# A nanobody against an Acidobacteriota carrier domain

The nanobody covers a patch of helices and loops on a carrier domain-containing protein from an Acidobacteriota bacterium, a surface that mixes nonpolar side chains with serines and acidic residues. All structures and binding changes here come from computational prediction, and none is measured in the lab.

Target sequence: MEDLVPKIQKAFEAAFGIDPETITIDSTPSDIPAWDSMGHVQLASSLERIFGLSFDVEDLMEMEDVKKIVKVVQFKLGKVQRVEVREVELRGPTGPAVGTELTSD

Starting nanobody: EVQLQASGGGLVQAGGSLRLSCAASGSVLSIFDAAWYRQSPGKERELVAKSIFGKTDYADSVKGRFTISNDAAKNTVDLQMNSLKPEDTAVYYCNALLVVRGGGRKVLQNVWGQGTQVTVSS

Folding the sequences together gives this model.
Amino acid sequence: MEDLVPKIQKAFEAAFGIDPETITIDSTPSDIPAWDSMGHVQLASSLERIFGLSFDVEDLMEMEDVKKIVKVVQFKLGKVQRVEVREVELRGPTGPAVGTELTSD
Amino acid sequence: EVQLQASGGGLVQAGGSLRLSCAASGSVLSIFDAAWYRQSPGKERELVAKSIFGKTDYADSVKGRFTISNDAAKNTVDLQMNSLKPEDTAVYYCNALLVVRGGGRKVLQNVWGQGTQVTVSS
């Protein structure tokens, strides 16, 4: 039930240097020039940092607009919370940061 | 590993056309997102065209003249450049977000191609 938009706006500001108030639930790459092939990776990294999440490749391929980012982040936050309650130290290699080569050369 | 190779540059007269190609090679399953940039001497690199989640967008200076397209069968992303002007003279670079199979799973890799020179004479 938490509104994620303020944190998502902060991620866009961090990744692209744009005014966070210009980002809305309806925002898409067509609205945002900096959201290109390289920018998608930069935005994902900012979102990971701000939300304390790791995205896998399927997450990144789903995040086509802000609406979808909200859904992916909500799902991942629910999944992280469930893991923390049961076995945080034993959550396997499916962590998005390990399985995603966002910064690899 | 994985590479992008940009090609198709050259010398052309104003009003002419060129087609640039950016070919992905290595353990590449597909090109997910892509963009073309250009840089003229003394200027900053600028975005020319992008294809993000299948939606294409263009810089105002090239809209209507340039078309970005993805060829999944060849694992290439192309930039068709029509009605070329001397102002389009630059080194053109492609960037792509590649889907790569590594260790039994998919990963995304952002890769730059080497530049290709386009020179448009008046």

Numbering is sequential along each chain, without an antibody scheme. At the start, the binder's CDR1 meets target Ser37 and Met61, CDR2 spans target Pro29 to Asp36 and reaches His40 and Glu64, and CDR3 touches target Met38, Val41, Val57 and Leu60. Each round changes the parent, the best design so far.

## Round 1: Asn110Asp

Asn110Asp underperforms badly in silico. In CDR3, Asn110 rests against target Met38. A charge may be unwelcome beside that nonpolar side chain, but the variant yields no reliable pose to examine. The starting design remains the parent.

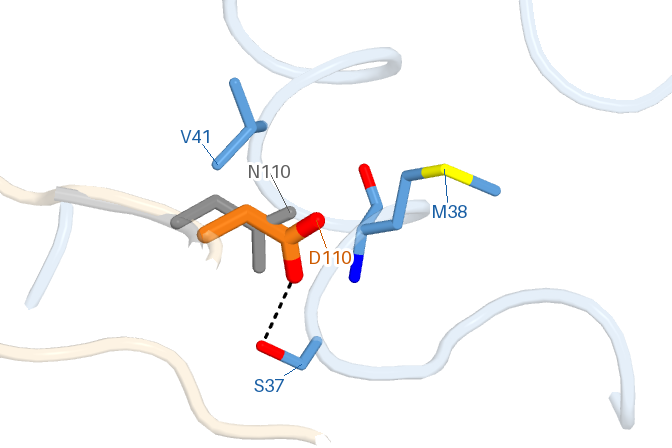
Asn110Asp with target Ser37, Met38 and Val41, showing the old side chain in gray, the new one in orange and target residues in blue. Throughout, dashed lines are the polar contacts of just the one model drawn; only those that persist from model to model count as bonds in the text.

## Round 2: Ile52Phe and Asn110Asp

With Ile52Phe and Asn110Asp together, the modelled interaction gets stronger, and both carry forward. The ring at CDR2 position 52 keeps isoleucine's contacts with target Pro29, Asp36 and Ser37 and adds His40, while Asp110 has no consistent partner. The pose shifts: binder Phe32 gains target Ser37 and His40, and binder Tyr37 and Lys50 give up hydrogen bonds. Since Asp110 alone fares poorly, Phe52 makes the difference, probably by covering more surface.

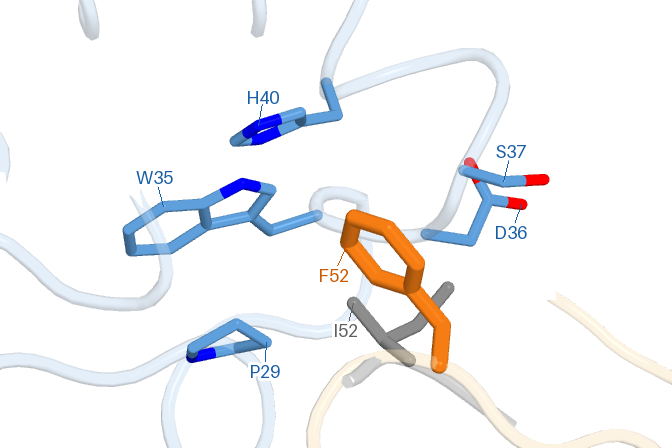
Ile52Phe with target Pro29, Trp35, Asp36, Ser37 and His40.

## Round 3: Phe52Met and Val107Thr

Phe52Met with Val107Thr is far inferior by the score. Met52 keeps the ring's partners and adds target Trp35, and CDR3 position 107 only grazes target Val57 either way. However, the pose moves, binder Phe32 leaves target Ser37 and His40, and binder Asp33 loses its hydrogen bond to that serine. A flexible chain may brace the interface less well than a ring.

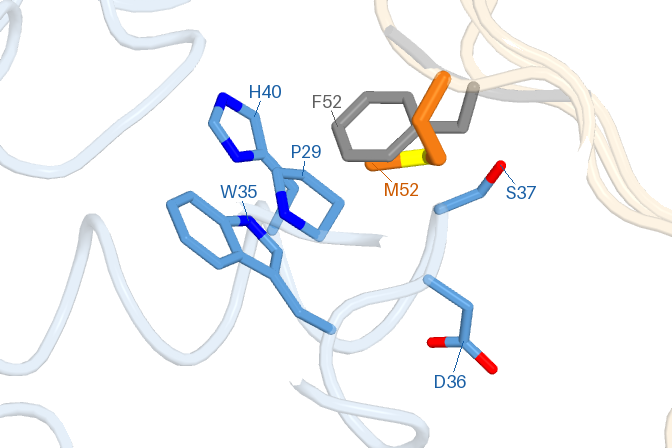
Phe52Met with target Pro29, Trp35, Asp36, Ser37 and His40.

## Round 4: Phe32Leu and Leu108Val

Phe32Leu and Leu108Val make the modelled interaction much weaker. Phe32, in CDR1, lies across target Ser37, His40, Leu60 and Met61, whereas leucine only brushes Met61. Val108, in CDR3, still meets target Val57. The lost ring is the likelier cause, though the changes are not separated.

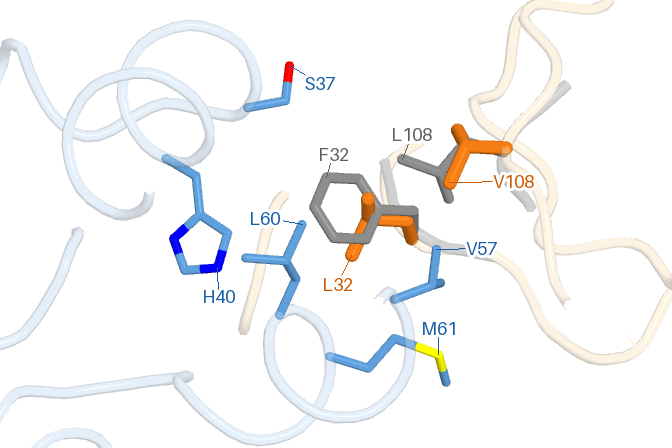
Phe32Leu and Leu108Val with target Ser37, His40, Val57, Leu60 and Met61.

## Round 5: Ile31Arg and Phe53Trp

The variant with Ile31Arg and Phe53Trp underperforms in silico. CDR1 position 31 stays marginal beside target Met61. In CDR2, Trp53 adds target Met63 to phenylalanine's His40, Met61 and Glu64, but binder Phe52 loses target Pro29 and binder Lys55 loses target Ser30. The larger ring may displace its own loop.

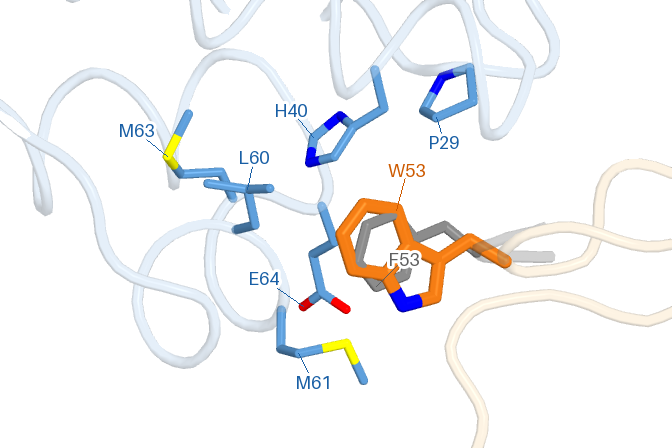
Phe53Trp with target Pro29, His40, Leu60, Met61, Met63 and Glu64.

## Round 6: Asp33Asn, Ala34Met and Gly102Val

Asp33Asn, Ala34Met and Gly102Val are together inferior by the score. Asn33 preserves CDR1's hydrogen bond to target Ser37, and the other two positions make no lasting contact. Binder Phe32 slips off that serine and binder Lys55 rearranges, but the contacts offer no clear explanation.

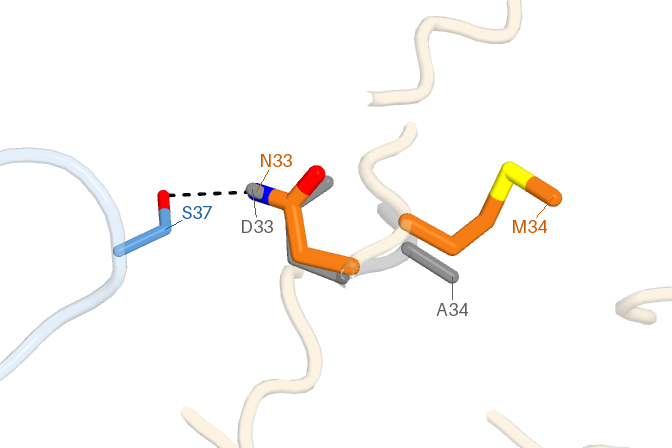
Asp33Asn and Ala34Met with target Ser37.

## Round 7: Ile31Leu, Asp33Glu and Leu108Thr

After Ile31Leu, Asp33Glu and Leu108Thr, the modelled interaction weakens sharply. Leu31 loses a faint contact with target Met61, Glu33 still hydrogen-bonds to target Ser37, and Thr108 still touches target Val57. Binder Phe32 loses Ser37, and binder Lys106 loses Val57. Polar threonine may be a poor partner for valine, although any of the three changes could contribute.

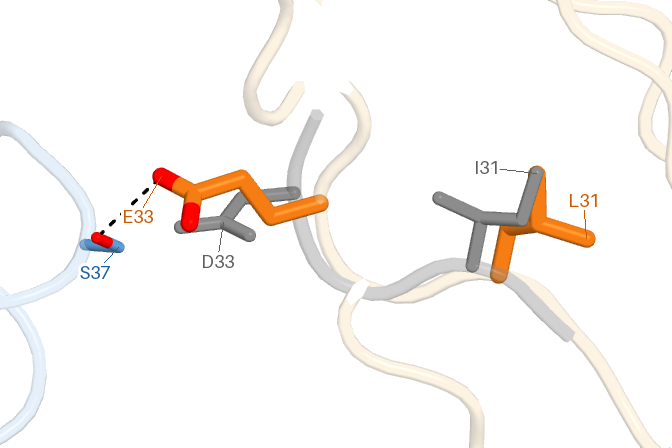
Asp33Glu and Ile31Leu with target Ser37.

## Round 8: Ser30Gly

Ser30Gly outperforms the parent in silico and is carried forward. This CDR1 serine barely reaches target Met61, and glycine makes no steady contact. The contacts do not explain the gain; glycine's backbone freedom may help the loop settle.

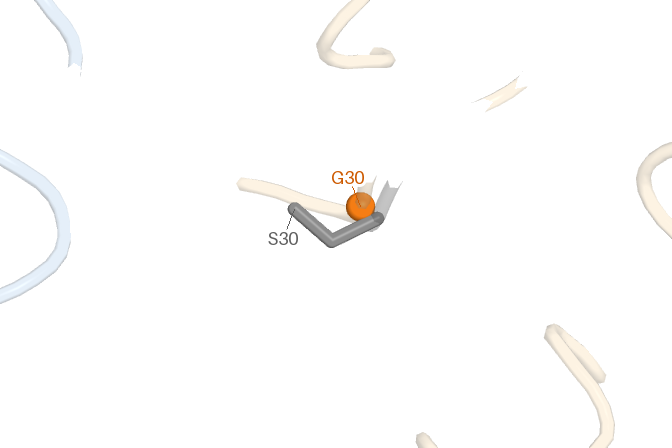
Ser30Gly, with the old binder laid onto the new pose and no target residue close enough to draw.

## Round 9: Asp33Ile, Phe53Gly and Gly102Ser

Asp33Ile, Phe53Gly and Gly102Ser prove superior by the score, and all three enter the parent. Ile33 trades the hydrogen bond to target Ser37 for packing against Asp36, Ser37 and His40. Gly53 gives up target His40 and Met61 and only skims Glu64, while Ser102, in CDR3, stays clear of the target.

The pose shifts. Binder Phe32 exchanges target Ser37 for Leu60, and binder Tyr37 regains its hydrogen bond to target Asp36. Binder Lys50 loses a salt bridge to that aspartate but bonds to the backbone of target Pro29. Removing one ring, and a negative charge near Asp36, may allow a better seating, though no single change can be credited.

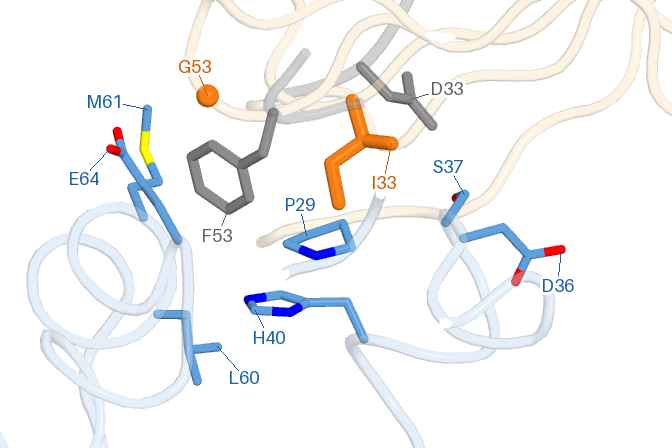
Phe53Gly and Asp33Ile with target Pro29, Asp36, Ser37, His40, Leu60, Met61 and Glu64.

## Round 10: Asp57Gly, Ala96Gln and Val107Met

Asp57Gly, Ala96Gln and Val107Met underperform by a wide margin in silico. Two hydrogen bonds disappear, one from the CDR2 aspartate to target Ser30 and one from the CDR3 backbone at position 96 to target Ser37. Met107 remains peripheral to target Val57. The lost bonds plausibly account for the drop.

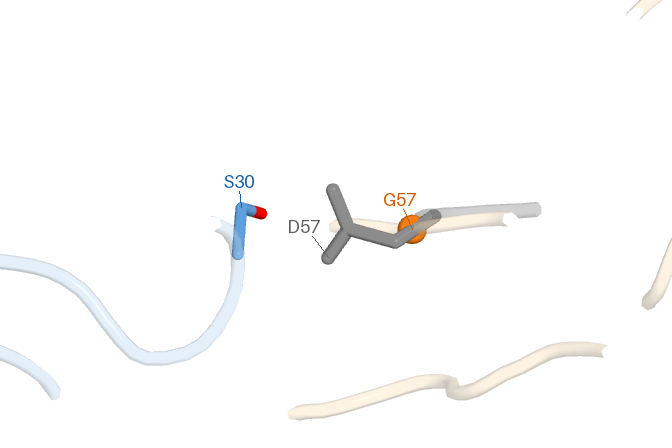
Asp57Gly with target Ser30.

## Round 11: Lys106Val

Lys106Val leaves the modelled interaction about the same, and the parent stands. Valine keeps this CDR3 position against target Val57 but cannot form lysine's salt bridge with target Glu58. Binder Phe32 also loses target His40. The salt bridge seems dispensable, perhaps because water competes for it.

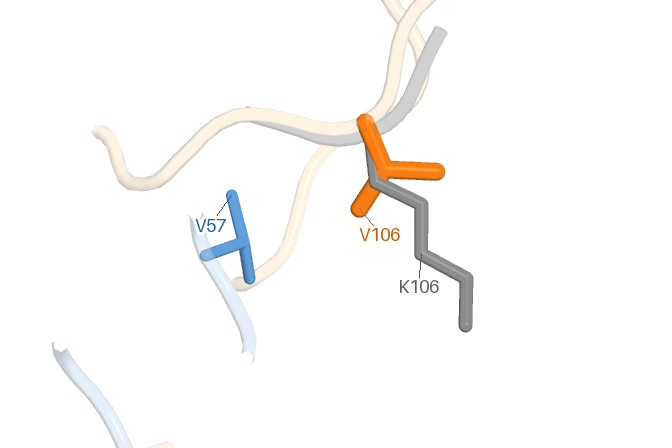
Lys106Val with target Val57, the old binder laid onto the new pose.

## Round 12: Phe32Leu and Leu108Ile

By the score, Phe32Leu with Leu108Ile is greatly inferior. Ile108 retains target Val57 and Leu60, but Leu32 holds only target Met61, losing His40 and Leu60. As in round 4, leucine appears too small to replace the ring.

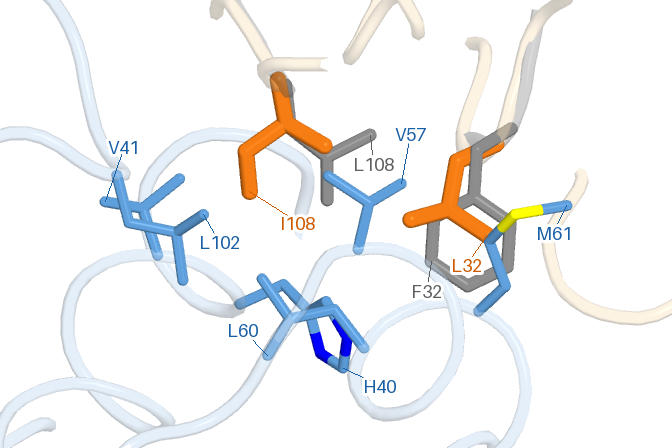
Leu108Ile and Phe32Leu with target His40, Val41, Val57, Leu60, Met61 and Leu102.

## Round 13: Ile33Asn, Phe52Met and Gly53Phe

Combining Ile33Asn, Phe52Met and Gly53Phe makes the modelled interaction far weaker. Asn33 keeps only target Ser37, and Met52 swaps target Glu64 for Asp36 and Ser37. Phe53 reaches target His40, Met61, Met63 and Glu64, but the pose shifts: binder Phe32 loses His40 and Leu60, and binder Ala96 loses its bond to Ser37. The restored ring may compete with Phe32 for the same surface.

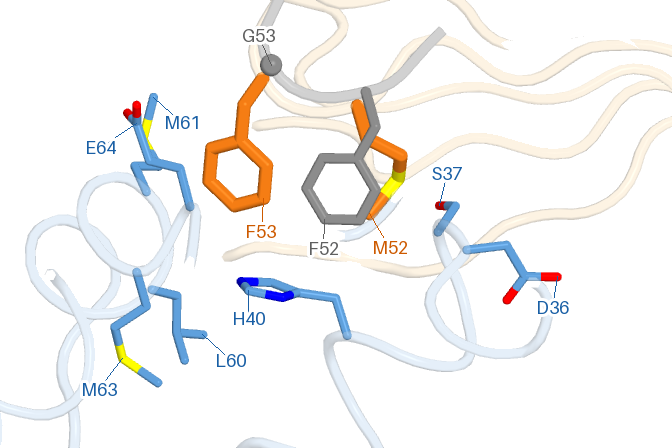
Phe52Met and Gly53Phe with target Asp36, Ser37, His40, Leu60, Met61, Met63 and Glu64.

## Round 14: Phe32Tyr and Leu97Tyr

Phe32Tyr plus Leu97Tyr underperforms severely in silico. In the parent, Phe32 covers target His40, Leu60 and Met61, while CDR3's Leu97 lies against target Ser37, His40 and Val41 and bonds to the serine through its backbone. The variant has no dependable pose, so crowding or a buried hydroxyl is only a guess.

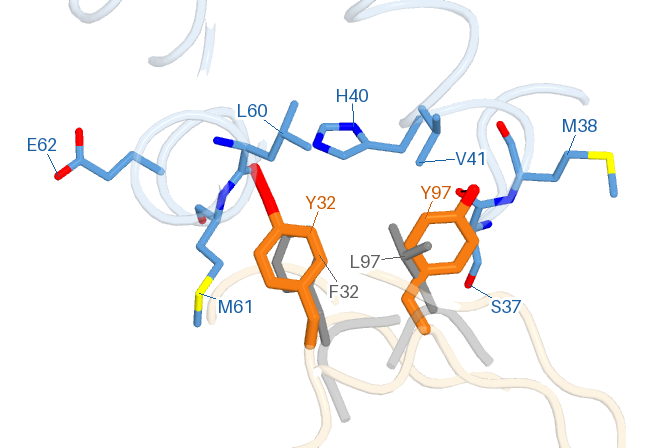
Leu97Tyr and Phe32Tyr with target Ser37, Met38, His40, Val41, Leu60, Met61 and Glu62.

## Round 15: Phe32Glu and Asp57Gln

Phe32Glu and Asp57Gln give a design that is far inferior by the score. Glu32 keeps only target Met61 and brings a negative charge close to target Glu64. Gln57 touches target Ser30 without the hydrogen bond, and binder Leu97 loses target Val41. Repulsion, lost packing and the missing bond may all contribute.

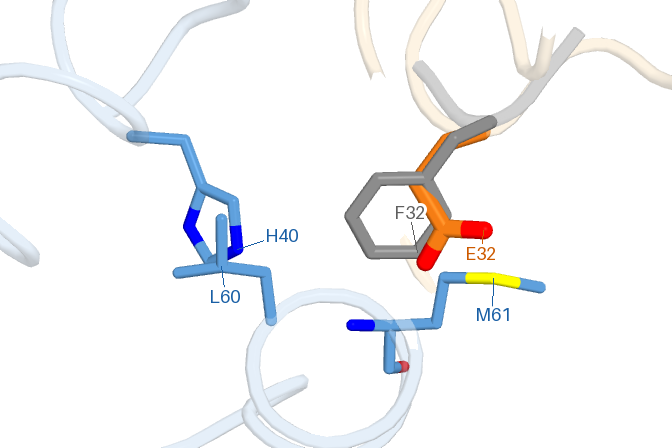
Phe32Glu with target His40, Leu60 and Met61.

## Round 16: Ala96Trp and Leu108Trp

With Ala96Trp and Leu108Trp, the modelled interaction is much weaker. Trp108 adds target Met61 to Val57 and Leu60, while binder Val99 moves from Met61 to Val57. Both backbone bonds to target Ser37, from binder positions 96 and 97, are lost, suggesting that the bulk pushes CDR3 out of place.

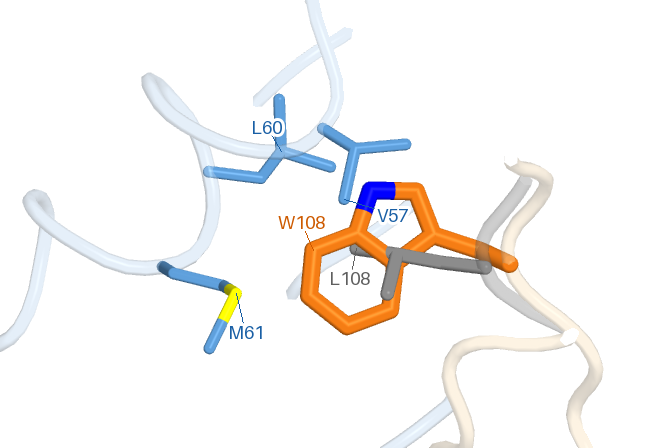
Leu108Trp with target Val57, Leu60 and Met61.

## Round 17: Ile33Val, Asn95Ser and Ala96Gln

The Ile33Val, Asn95Ser and Ala96Gln variant heavily underperforms in silico. Shorter Val33 loses target Asp36 and His40, CDR3 position 95 stays at the fringe of target Ser37, and Gln96 again lacks the backbone bond to that serine. New contacts, including binder Lys55's hydrogen bond to target Ser30, apparently do not compensate.

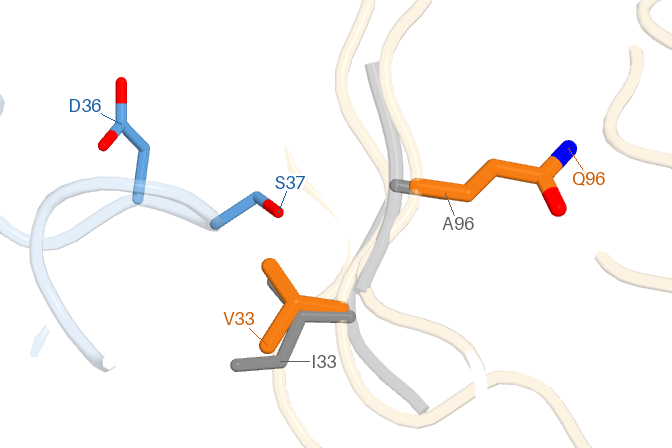
Ile33Val and Ala96Gln with target Asp36 and Ser37, the old binder laid onto the new pose.

## The resulting design

The best design comes from round 9 and carries Ser30Gly, Asp33Ile, Ile52Phe, Phe53Gly, Gly102Ser and Asn110Asp. It far outperforms the start in silico, with a confidently predicted interface. In this pose, binder Asp110 hydrogen-bonds to target Ser37 and rests on Met38.

Final nanobody: EVQLQASGGGLVQAGGSLRLSCAASGSVLGIFIAAWYRQSPGKERELVAKSFGGKTDYADSVKGRFTISNDAAKNTVDLQMNSLKPEDTAVYYCNALLVVRSGGRKVLQDVWGQGTQVTVSS

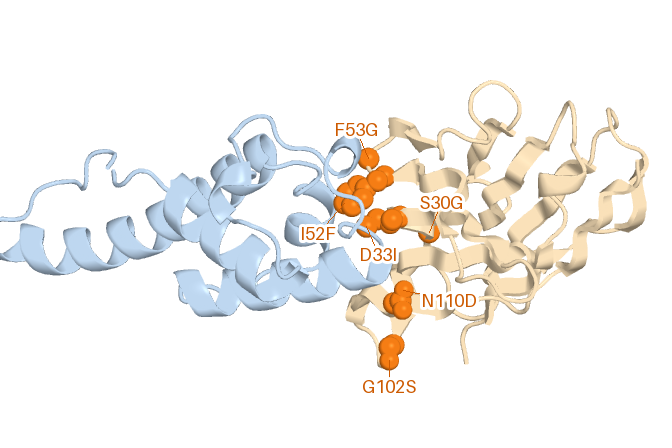
The whole final complex, with the target in pale blue, the binder in pale orange and side chains that differ from the start as orange spheres.

## What this target wants

The predictions favor nonpolar packing around target His40. On the binder, that means phenylalanine at 32 to span His40, Leu60 and Met61, phenylalanine at 52 toward Pro29 and Trp35, isoleucine at 33 and leucine at 97. Binder Leu108 covers target Val57 and Leu60.

They also favor keeping the hydrogen bonds around this core: the binder's backbone at Ala96 and Leu97 to target Ser37, binder Asp57 to target Ser30, binder Tyr37 to target Asp36, and binder Lys50 to the backbone of target Pro29 and Trp35. Glycine suits binder position 30 and, alongside Ile33, position 53. The salt bridge to target Glu58 looks optional.

The predictions argue against replacing either phenylalanine, enlarging Ala96, adding bulk at binder position 53 or placing an acid near target Glu64. Most of this evidence comes from combined changes, so the preferences at individual positions remain inferences.